# Variants of a minibinder against a Pseudomonas HEAT repeat protein

The target is a HEAT repeat domain-containing protein from Pseudomonas.

Target sequence: MNIQNKLSLTELESLLKSDNEQELIEALMYAVFNIDESRWIQAKCHELIYSDKSLNIKGLAITCLGHVARIHGAIDKNITIPLLIKLSKDQDLSGRASDALDDIEQFVKNKDIIR

Starting binder sequence: DYERQSRSYYRRILRAYRALKSIPNPTPEVRRVIELLGEHLEAIAGGDEARFRRAFRAIASIKMKSSDEAVAKAAILIVLHFYAEVLRQKRAAQ

Here is the predicted structure of the unmutated complex.
């Protein structure tokens, strides 16, 4: 995955559905570090969170949403924020969701976000 | 406020470092990540950007033996990637 060859979004979509978690993790990291399409990255993170993947994968996806907010300064108010609020009450994911919400508050210029 | 952001992300990195160090009988890959993360923290404290970039790349290149370890490494790299951006912005503002 660390080759200089560009990966297409279609190739990344396939890798992000992989049953091989190491392949999936590497694809997600490639996307987060190299793809400028923040809405696309958010959509893939949402898909992972709603999937049957492990809590570790879901937690990583939540961390990526916080990263999108930090790097791009923008987040989907209609989908990502309500999802994170729901997850902030989840027994297993609340810590990561709360961190991502704090990132949004600090880095996204939209001041309508409270809690 | 770049200073508050830096302290927050430094705490997250340090927490991950301590969690990794608490693993009993770590694999060679985990031991290598722990060593490189320590070097990364020292590079931040010393302002040594070249050393920081080398440690980051070295961590990224390690193939972990389990999915749990790979996810832990990925989460660390994402936080480090952002911390580098915070430091870059802080320097540009000076």
């Amino acid at each position: 995955m660390n080759i200089q060859n560009k990966l297409s979004l279609t190739e990344l979509e396939s890798l992000l559905k992989s049953d091989n978690e190491q392949e999936l993790i590497e694809a997600l990291m490639y996307a987060v570090f190299n793809i400028d399409e923040s809405r696309w990255i958010q959509a893939k993170c949402h898909e992972l969170i709603y999937s049957d993947k492990s809590l570790n994968i879901k937690g990583l996806a939540i961390t990526c949403l916080g990263h999108v907010a930090r790097i791009h300064g923008a987040i989907d108010k209609n989908i990502t924020i309500p999802l994170l609020i729901k997850l902030s009450k989840d027994q297993d994911l609340s810590g990561r969701a709360s961190d991502a919400l704090d990132d949004i508050e600090q880095f996204v210029k939209n001041k309508d976000i409270i809690r | 406020d770049y200073e508050r952001q830096s302290r927050s992300y430094y705490r997250r990195i340090l927490r991950a470092y301590r969690a990794l160090k608490s693993i009993p009988n770590p694999t060679p890959e985990v031991r290598r990540v722990i060593e490189l993360l320590g070097e990364h923290l020292e590079a931040i404290a010393g302002g040594d950007e070249a050393r920081f970039r080398r440690a980051f790349r070295a961590i990224a290149s390690i193939k972990m033996k389990s999915s749990d370890e790979a996810v832990a490494k990925a989460a660390i790299l994402i936080v480090l990637h952002f911390y580098a951006e915070v430091l870059r912005q802080k320097r540009a503002a000076q």

Every structure and every effect on binding here is a computer model's prediction, not a measurement.

## Y9K

The binder is modified through Y9K, and its predicted affinity for the target holds about steady. In helix 1, the binder's Y9 rests against the target's R70 and hydrogen bonds to it. Lysine gives up both contacts and puts a positive charge near that arginine. The contacts do not explain why this costs so little. The starting design remains the best so far.

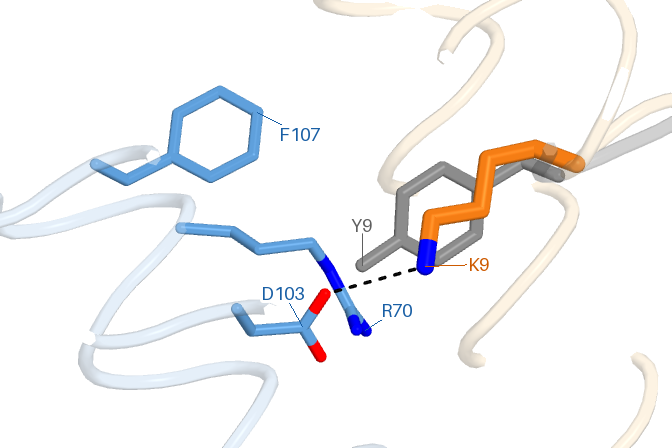
Y9K beside the target's R70, D103 and F107, with the old side chain gray, the new one orange and target residues blue. Each close-up shows one of several predicted models, with close polar atoms joined by dashes; some don't hold up in repeat predictions, and the text doesn't count them.

## A74M

There is reason to expect that A74M makes binding weaker. The binder's A74, in helix 4, sits against the target's M29 and L60. Methionine keeps these neighbors and also reaches the target's I25. The extra hydrophobic contact brings no net benefit, perhaps because the helix lies too close to the target here to fit a long side chain comfortably.

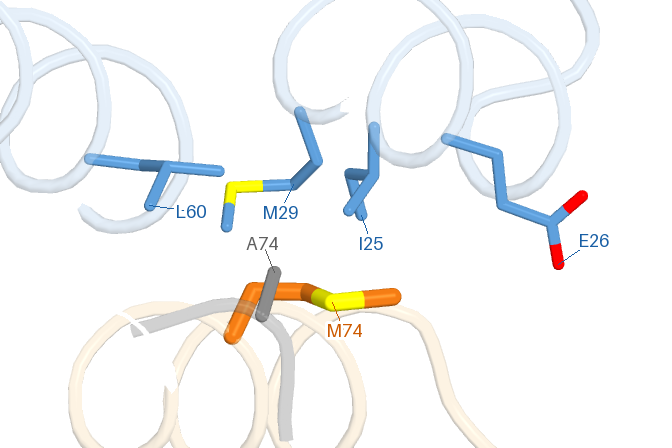
A74M among the target's I25, E26, M29 and L60.

## A74R+A75G

When A74R+A75G is introduced, the predicted complex is far weaker. Before the edits, the binder's A74 meets the target's M29 and L60, and its A75 just grazes that leucine. Afterward, the model cannot place the binder reliably. A long, charged arginine probably suits this hydrophobic spot poorly, and glycine may destabilize helix 4, but their effects cannot be separated.

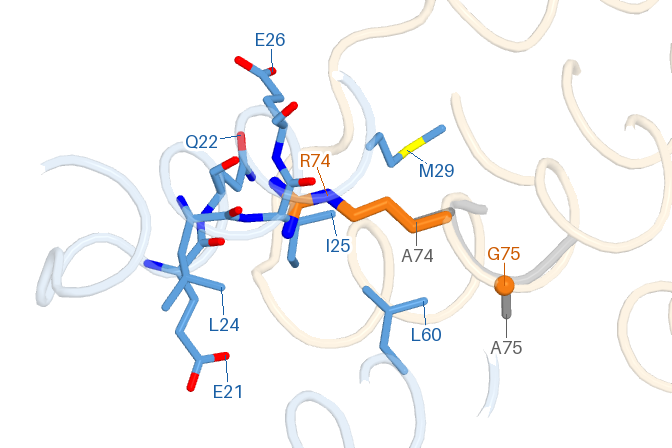
A74R+A75G laid onto the earlier design's pose, near the target's I25, E26, M29 and L60.

## A74L

As a variant of the best design so far, A74L is predicted to be a far weaker binder. Alanine's fit against the target's M29 and L60 gives way to a complex with no dependable arrangement. Leucine is hydrophobic like these neighbors, so size is the likely problem, as with methionine and arginine. Flexible methionine may adapt better than branched leucine. The binder keeps A74.

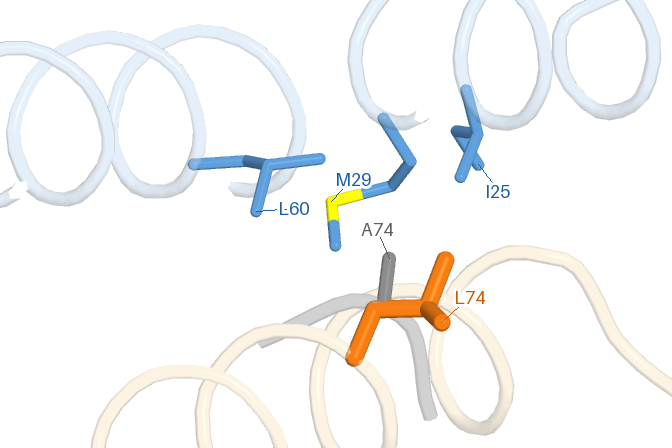
A74L beside the target's I25, M29 and L60.

## S8M+I78L

Through S8M+I78L, the binder's predicted affinity rises. In helix 1, the binder's S8 has no lasting contact with the target, whereas methionine reaches the target's D102, D103, Q106 and F107. In helix 4, the binder's I78 touches the target's F33 and H67, and leucine extends that patch to M29 and T63. The binder's R12 also gains a hydrogen bond to the backbone of the target's D99.

Both edits plausibly fill unused space, though neither can be credited alone. They are carried forward together in the new best design so far.

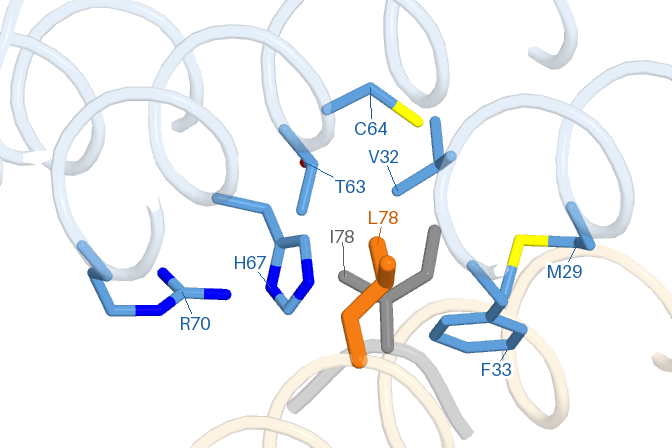
I78L among the target's M29, F33, T63 and H67.

## M8S+L77A

M8S+L77A is expected to make binding much weaker. It removes the binder's M8, which lies along the target's D102, D103, Q106 and F107, and shortens the binder's L77, which covers the target's F33. The resulting binding mode is uncertain. Losing hydrophobic surface from helices 1 and 4 at once is a likely cause, with each edit's share unknown.

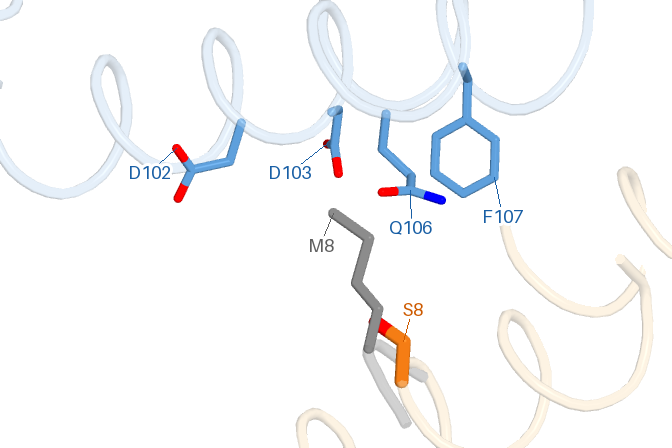
M8S, with the variant laid onto the earlier design's pose, near the target's D102, D103, Q106 and F107.

## S67Q

When S67Q is introduced, the modelled complex is far weaker. The binder's S67, in helix 4, nestles against the target's E21 and hydrogen bonds to it. Glutamine retains both contacts and adds a hydrogen bond to the target's S54.

Distant contacts shift too. Gains include a salt bridge from the binder's R12 to the target's D99, while the binder's M8 and L78 lose the target's D102 and T63, respectively. The longer side chain may nudge the binder into a poorer fit despite the added polar bonds.

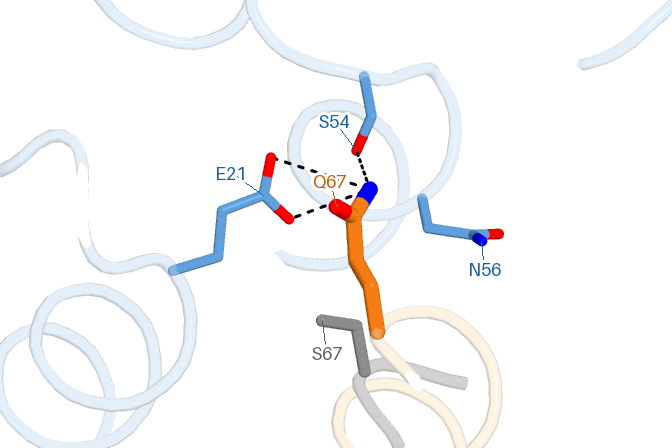
S67Q beside the target's E21, S54 and N56.

## S67H+D68Q

Compared with the best design so far, S67H+D68Q is computed to be a weaker binder. Histidine still touches the target's E21 but lacks serine's hydrogen bond. Next to it, the binder's D68 hydrogen bonds to the target's N56, which glutamine only brushes. The binder's M8 also loses the target's D102. The missing hydrogen bonds may account for the decline, and neither edit is kept.

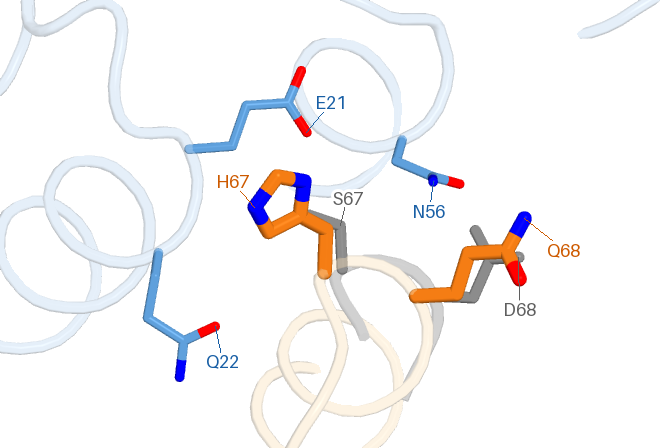
S67H+D68Q near the target's E21, Q22 and N56.

## A60L

The binder is altered through A60L, and its predicted affinity stays about the same. The binder's A60, in helix 3, shares a backbone hydrogen bond with the target's M1, while leucine makes only glancing contact with the target's N2. Chain ends are often mobile, so the original bond may be worth little. The edit is not carried forward.

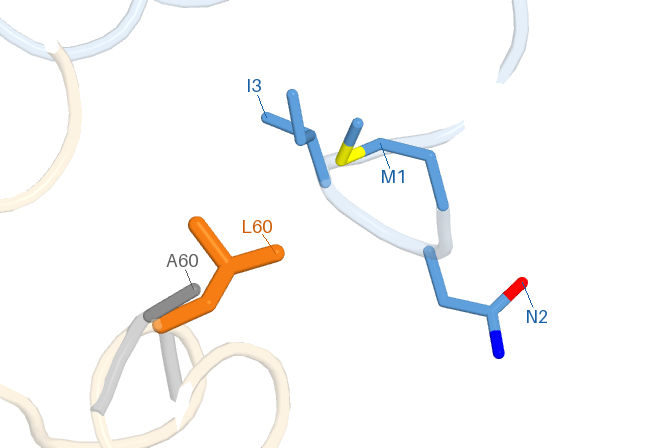
A60L near the target's M1, N2 and I3.

## L77F+E85D

There is reason to expect that L77F+E85D makes binding stronger. Both edits lie in helix 4. Phenylalanine keeps leucine's contact with the target's F33 and offers it an aromatic partner. The binder's E85 scarcely reaches the target's I71, but the shorter aspartate forms a salt bridge with the target's R70.

Elsewhere, the binder's Y9 gains a hydrogen bond to the target's D103, its R12 is no longer near the like charge of the target's R70, and its M8 loses the target's D102. Aromatic packing, better charge pairing or both could explain the gain. Both edits join the best design so far.

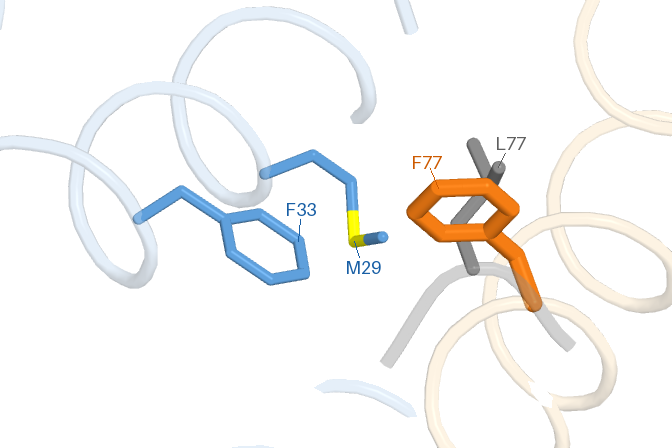
L77F beside the target's M29 and F33.

## Q5R+A75E

When Q5R+A75E is introduced, the predicted complex is about as tight as before. The binder's Q5, in helix 1, leans on the target's Q106 and F107. Arginine stays against the phenylalanine and hydrogen bonds to the glutamine's side chain and backbone. The binder's A75 hardly meets the target's L60 and R96, whereas glutamate contacts L60, hydrogen bonds to T63 and forms a salt bridge with R96.

These polar bonds may only repay the cost of taking charged groups out of water. Neither edit is kept.

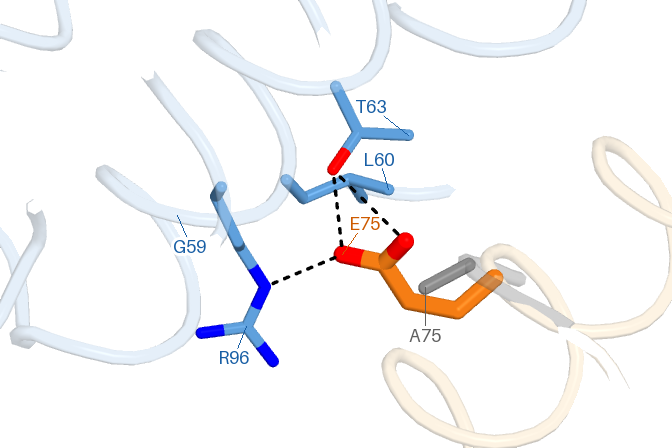
A75E among the target's G59, L60, T63 and R96.

## V71G+L78F

As a variant of the best design so far, V71G+L78F is predicted to bind far more weakly. The binder's V71, in helix 4, fits against the target's I25 and N56, and glycine nearly abandons both. Phenylalanine at binder position 78 keeps leucine's neighbors and adds the target's V32, L60 and C64. Meanwhile, the binder's Y9 and D68 lose their hydrogen bonds to the target's D103 and N56. Glycine may leave a gap, the ring may wedge the surfaces apart, or both.

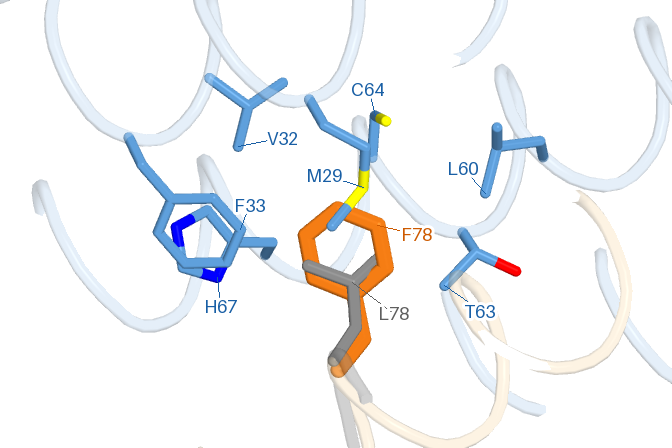
L78F among the target's M29, V32, F33, L60, T63, C64 and H67.

## S67H

Through S67H alone, the binder's predicted affinity falls sharply. Histidine stays against the target's E21 but loses the hydrogen bond that serine makes. That loss may matter, yet glutamine keeps the bond and also fares badly. Taken together, the variants suggest that binder position 67 needs a small side chain, ideally one that can hydrogen bond.

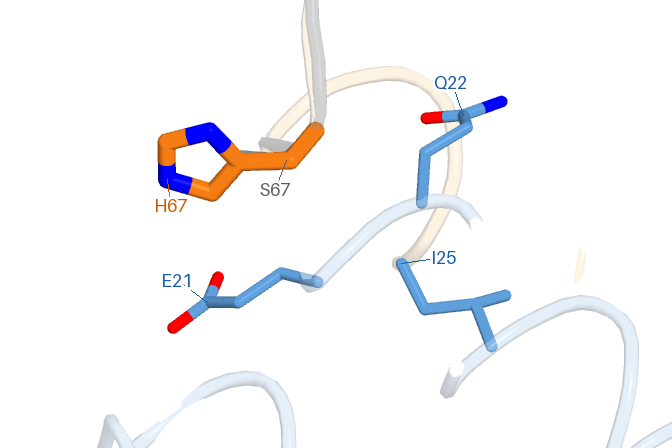
S67H beside the target's E21, Q22 and I25.

## Y9H+R15L

Y9H+R15L is expected to weaken binding greatly. In the best design so far, the binder's Y9 hydrogen bonds to the target's D103 and touches F107, while the binder's R15, also in helix 1, forms a salt bridge with the target's D99. The variant has no trustworthy placement on the target. Leucine cannot pair with an acid, and histidine has less reach than tyrosine. The tolerance of Y9K hints that R15L matters more, but that comparison involves a different background.

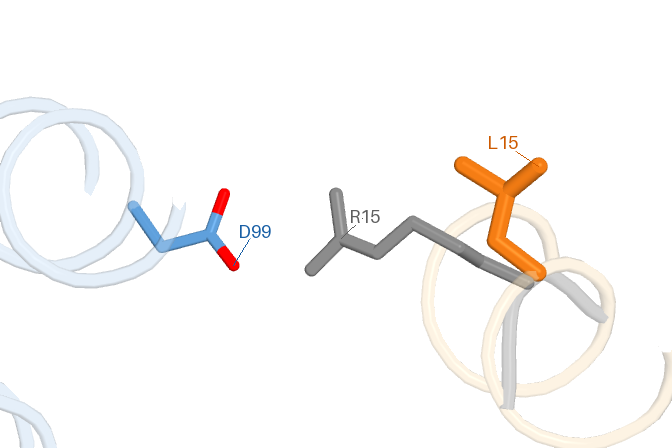
R15L, with the variant laid onto the earlier design's pose, near the target's D99.

## R12G

When R12G is introduced, the computed complex is far weaker. From helix 1, the binder's R12 forms salt bridges with the target's D99 and D103 and hydrogen bonds to the backbone of D99. With glycine, the model settles on no convincing complex. The arginine probably anchors the helix to this acidic patch, and glycine may loosen the helix itself.

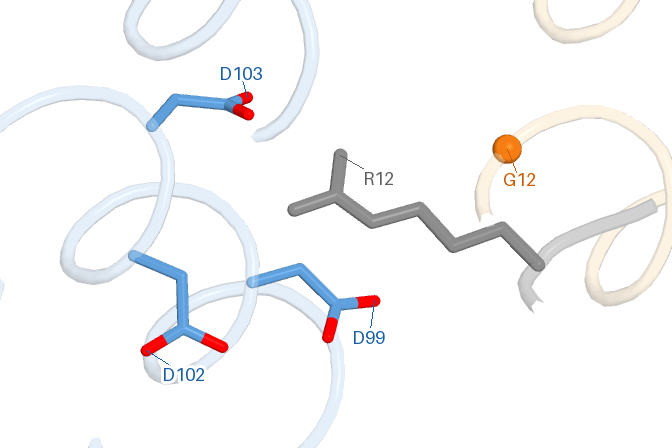
R12G near the target's D99, D102 and D103.

## F82G

As a variant of the best design so far, F82G is predicted to be a far stronger binder. The binder's F82, in helix 4, presses against the target's R70 and F107, while glycine only skims R70. With the ring gone, the binder's Y9 hydrogen bonds to the target's R70, its M8 regains the target's D102, and its A70 meets the target's Q22. The ring may have been obstructing a closer fit across the interface. F82G is carried forward.

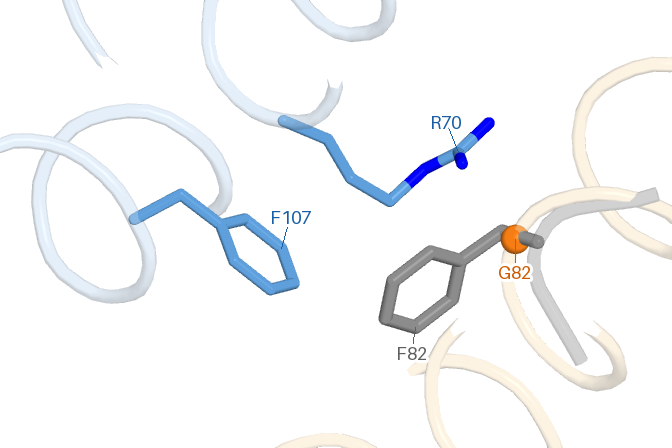
F82G beside the target's R70 and F107.

## V71L+G82W

The binder is modified through V71L+G82W, and its predicted affinity drops steeply. The binder's V71 contacts the target's I25, N56 and L60, and leucine loses I25. Tryptophan puts a ring back against the target's R70 and F107, where glycine left room. The binder's Y9 loses its hold on R70, and its Q5 loses a hydrogen bond to the backbone of the target's Q106. This fits the idea that bulk at binder position 82 interferes, although V71L may contribute. Neither edit is kept.

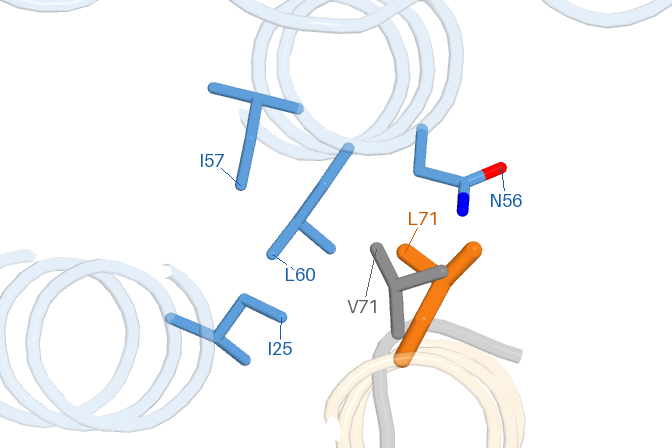
V71L among the target's I25, N56, I57 and L60.

## S8M+L77F+I78L+F82G+E85D

The best design overall carries these edits and is predicted to bind far more strongly than the starting design, with a confidently modelled interface.

Final binder sequence: DYERQSRMYYRRILRAYRALKSIPNPTPEVRRVIELLGEHLEAIAGGDEARFRRAFRAIASIKMKSSDEAVAKAAIFLVLHGYADVLRQKRAAQ

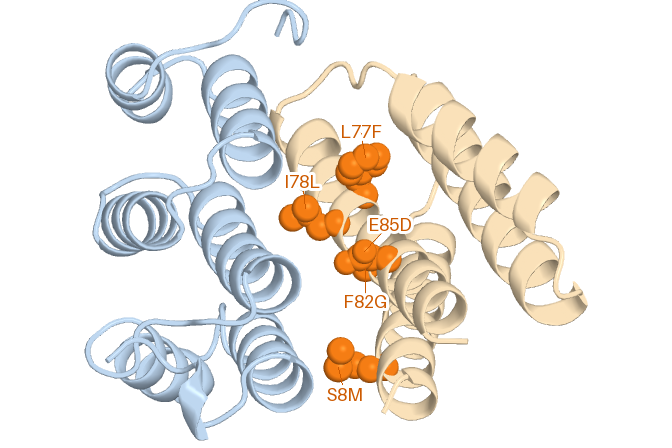
The whole final complex, with the target pale blue, the binder pale orange and the side chains that differ from the start as orange spheres.

## What this target wants from a binder

On binder helix 1, the predictions favor arginines at positions 12 and 15, facing the acidic patch formed by the target's D99 and D103. The evidence is most direct for R12. The favored design also places M8 and Y9 against the target's F107, with the tyrosine hydrogen bonding to the target's R70 and D103.

On binder helix 4, they favor hydrophobic side chains matched to the available space: V71 and a small A74 against the target's I25, M29 and L60, then the larger F77 and L78 around the target's M29 and F33. Short polar side chains flank this stretch, with the binder's S67, D68 and D85 meeting the target's E21, N56 and R70, respectively. Glycine at binder position 82 appears to leave useful room. The preferences at binder positions 8, 15, 68, 71, 77, 78 and 85 rest on paired edits and are less certain.

The predictions argue against enlarging binder positions 67 and 74, placing a large ring at 82, or removing the arginines that face the acidic patch. They favor side chains that let both helices sit close to the target over ones that merely add local contacts.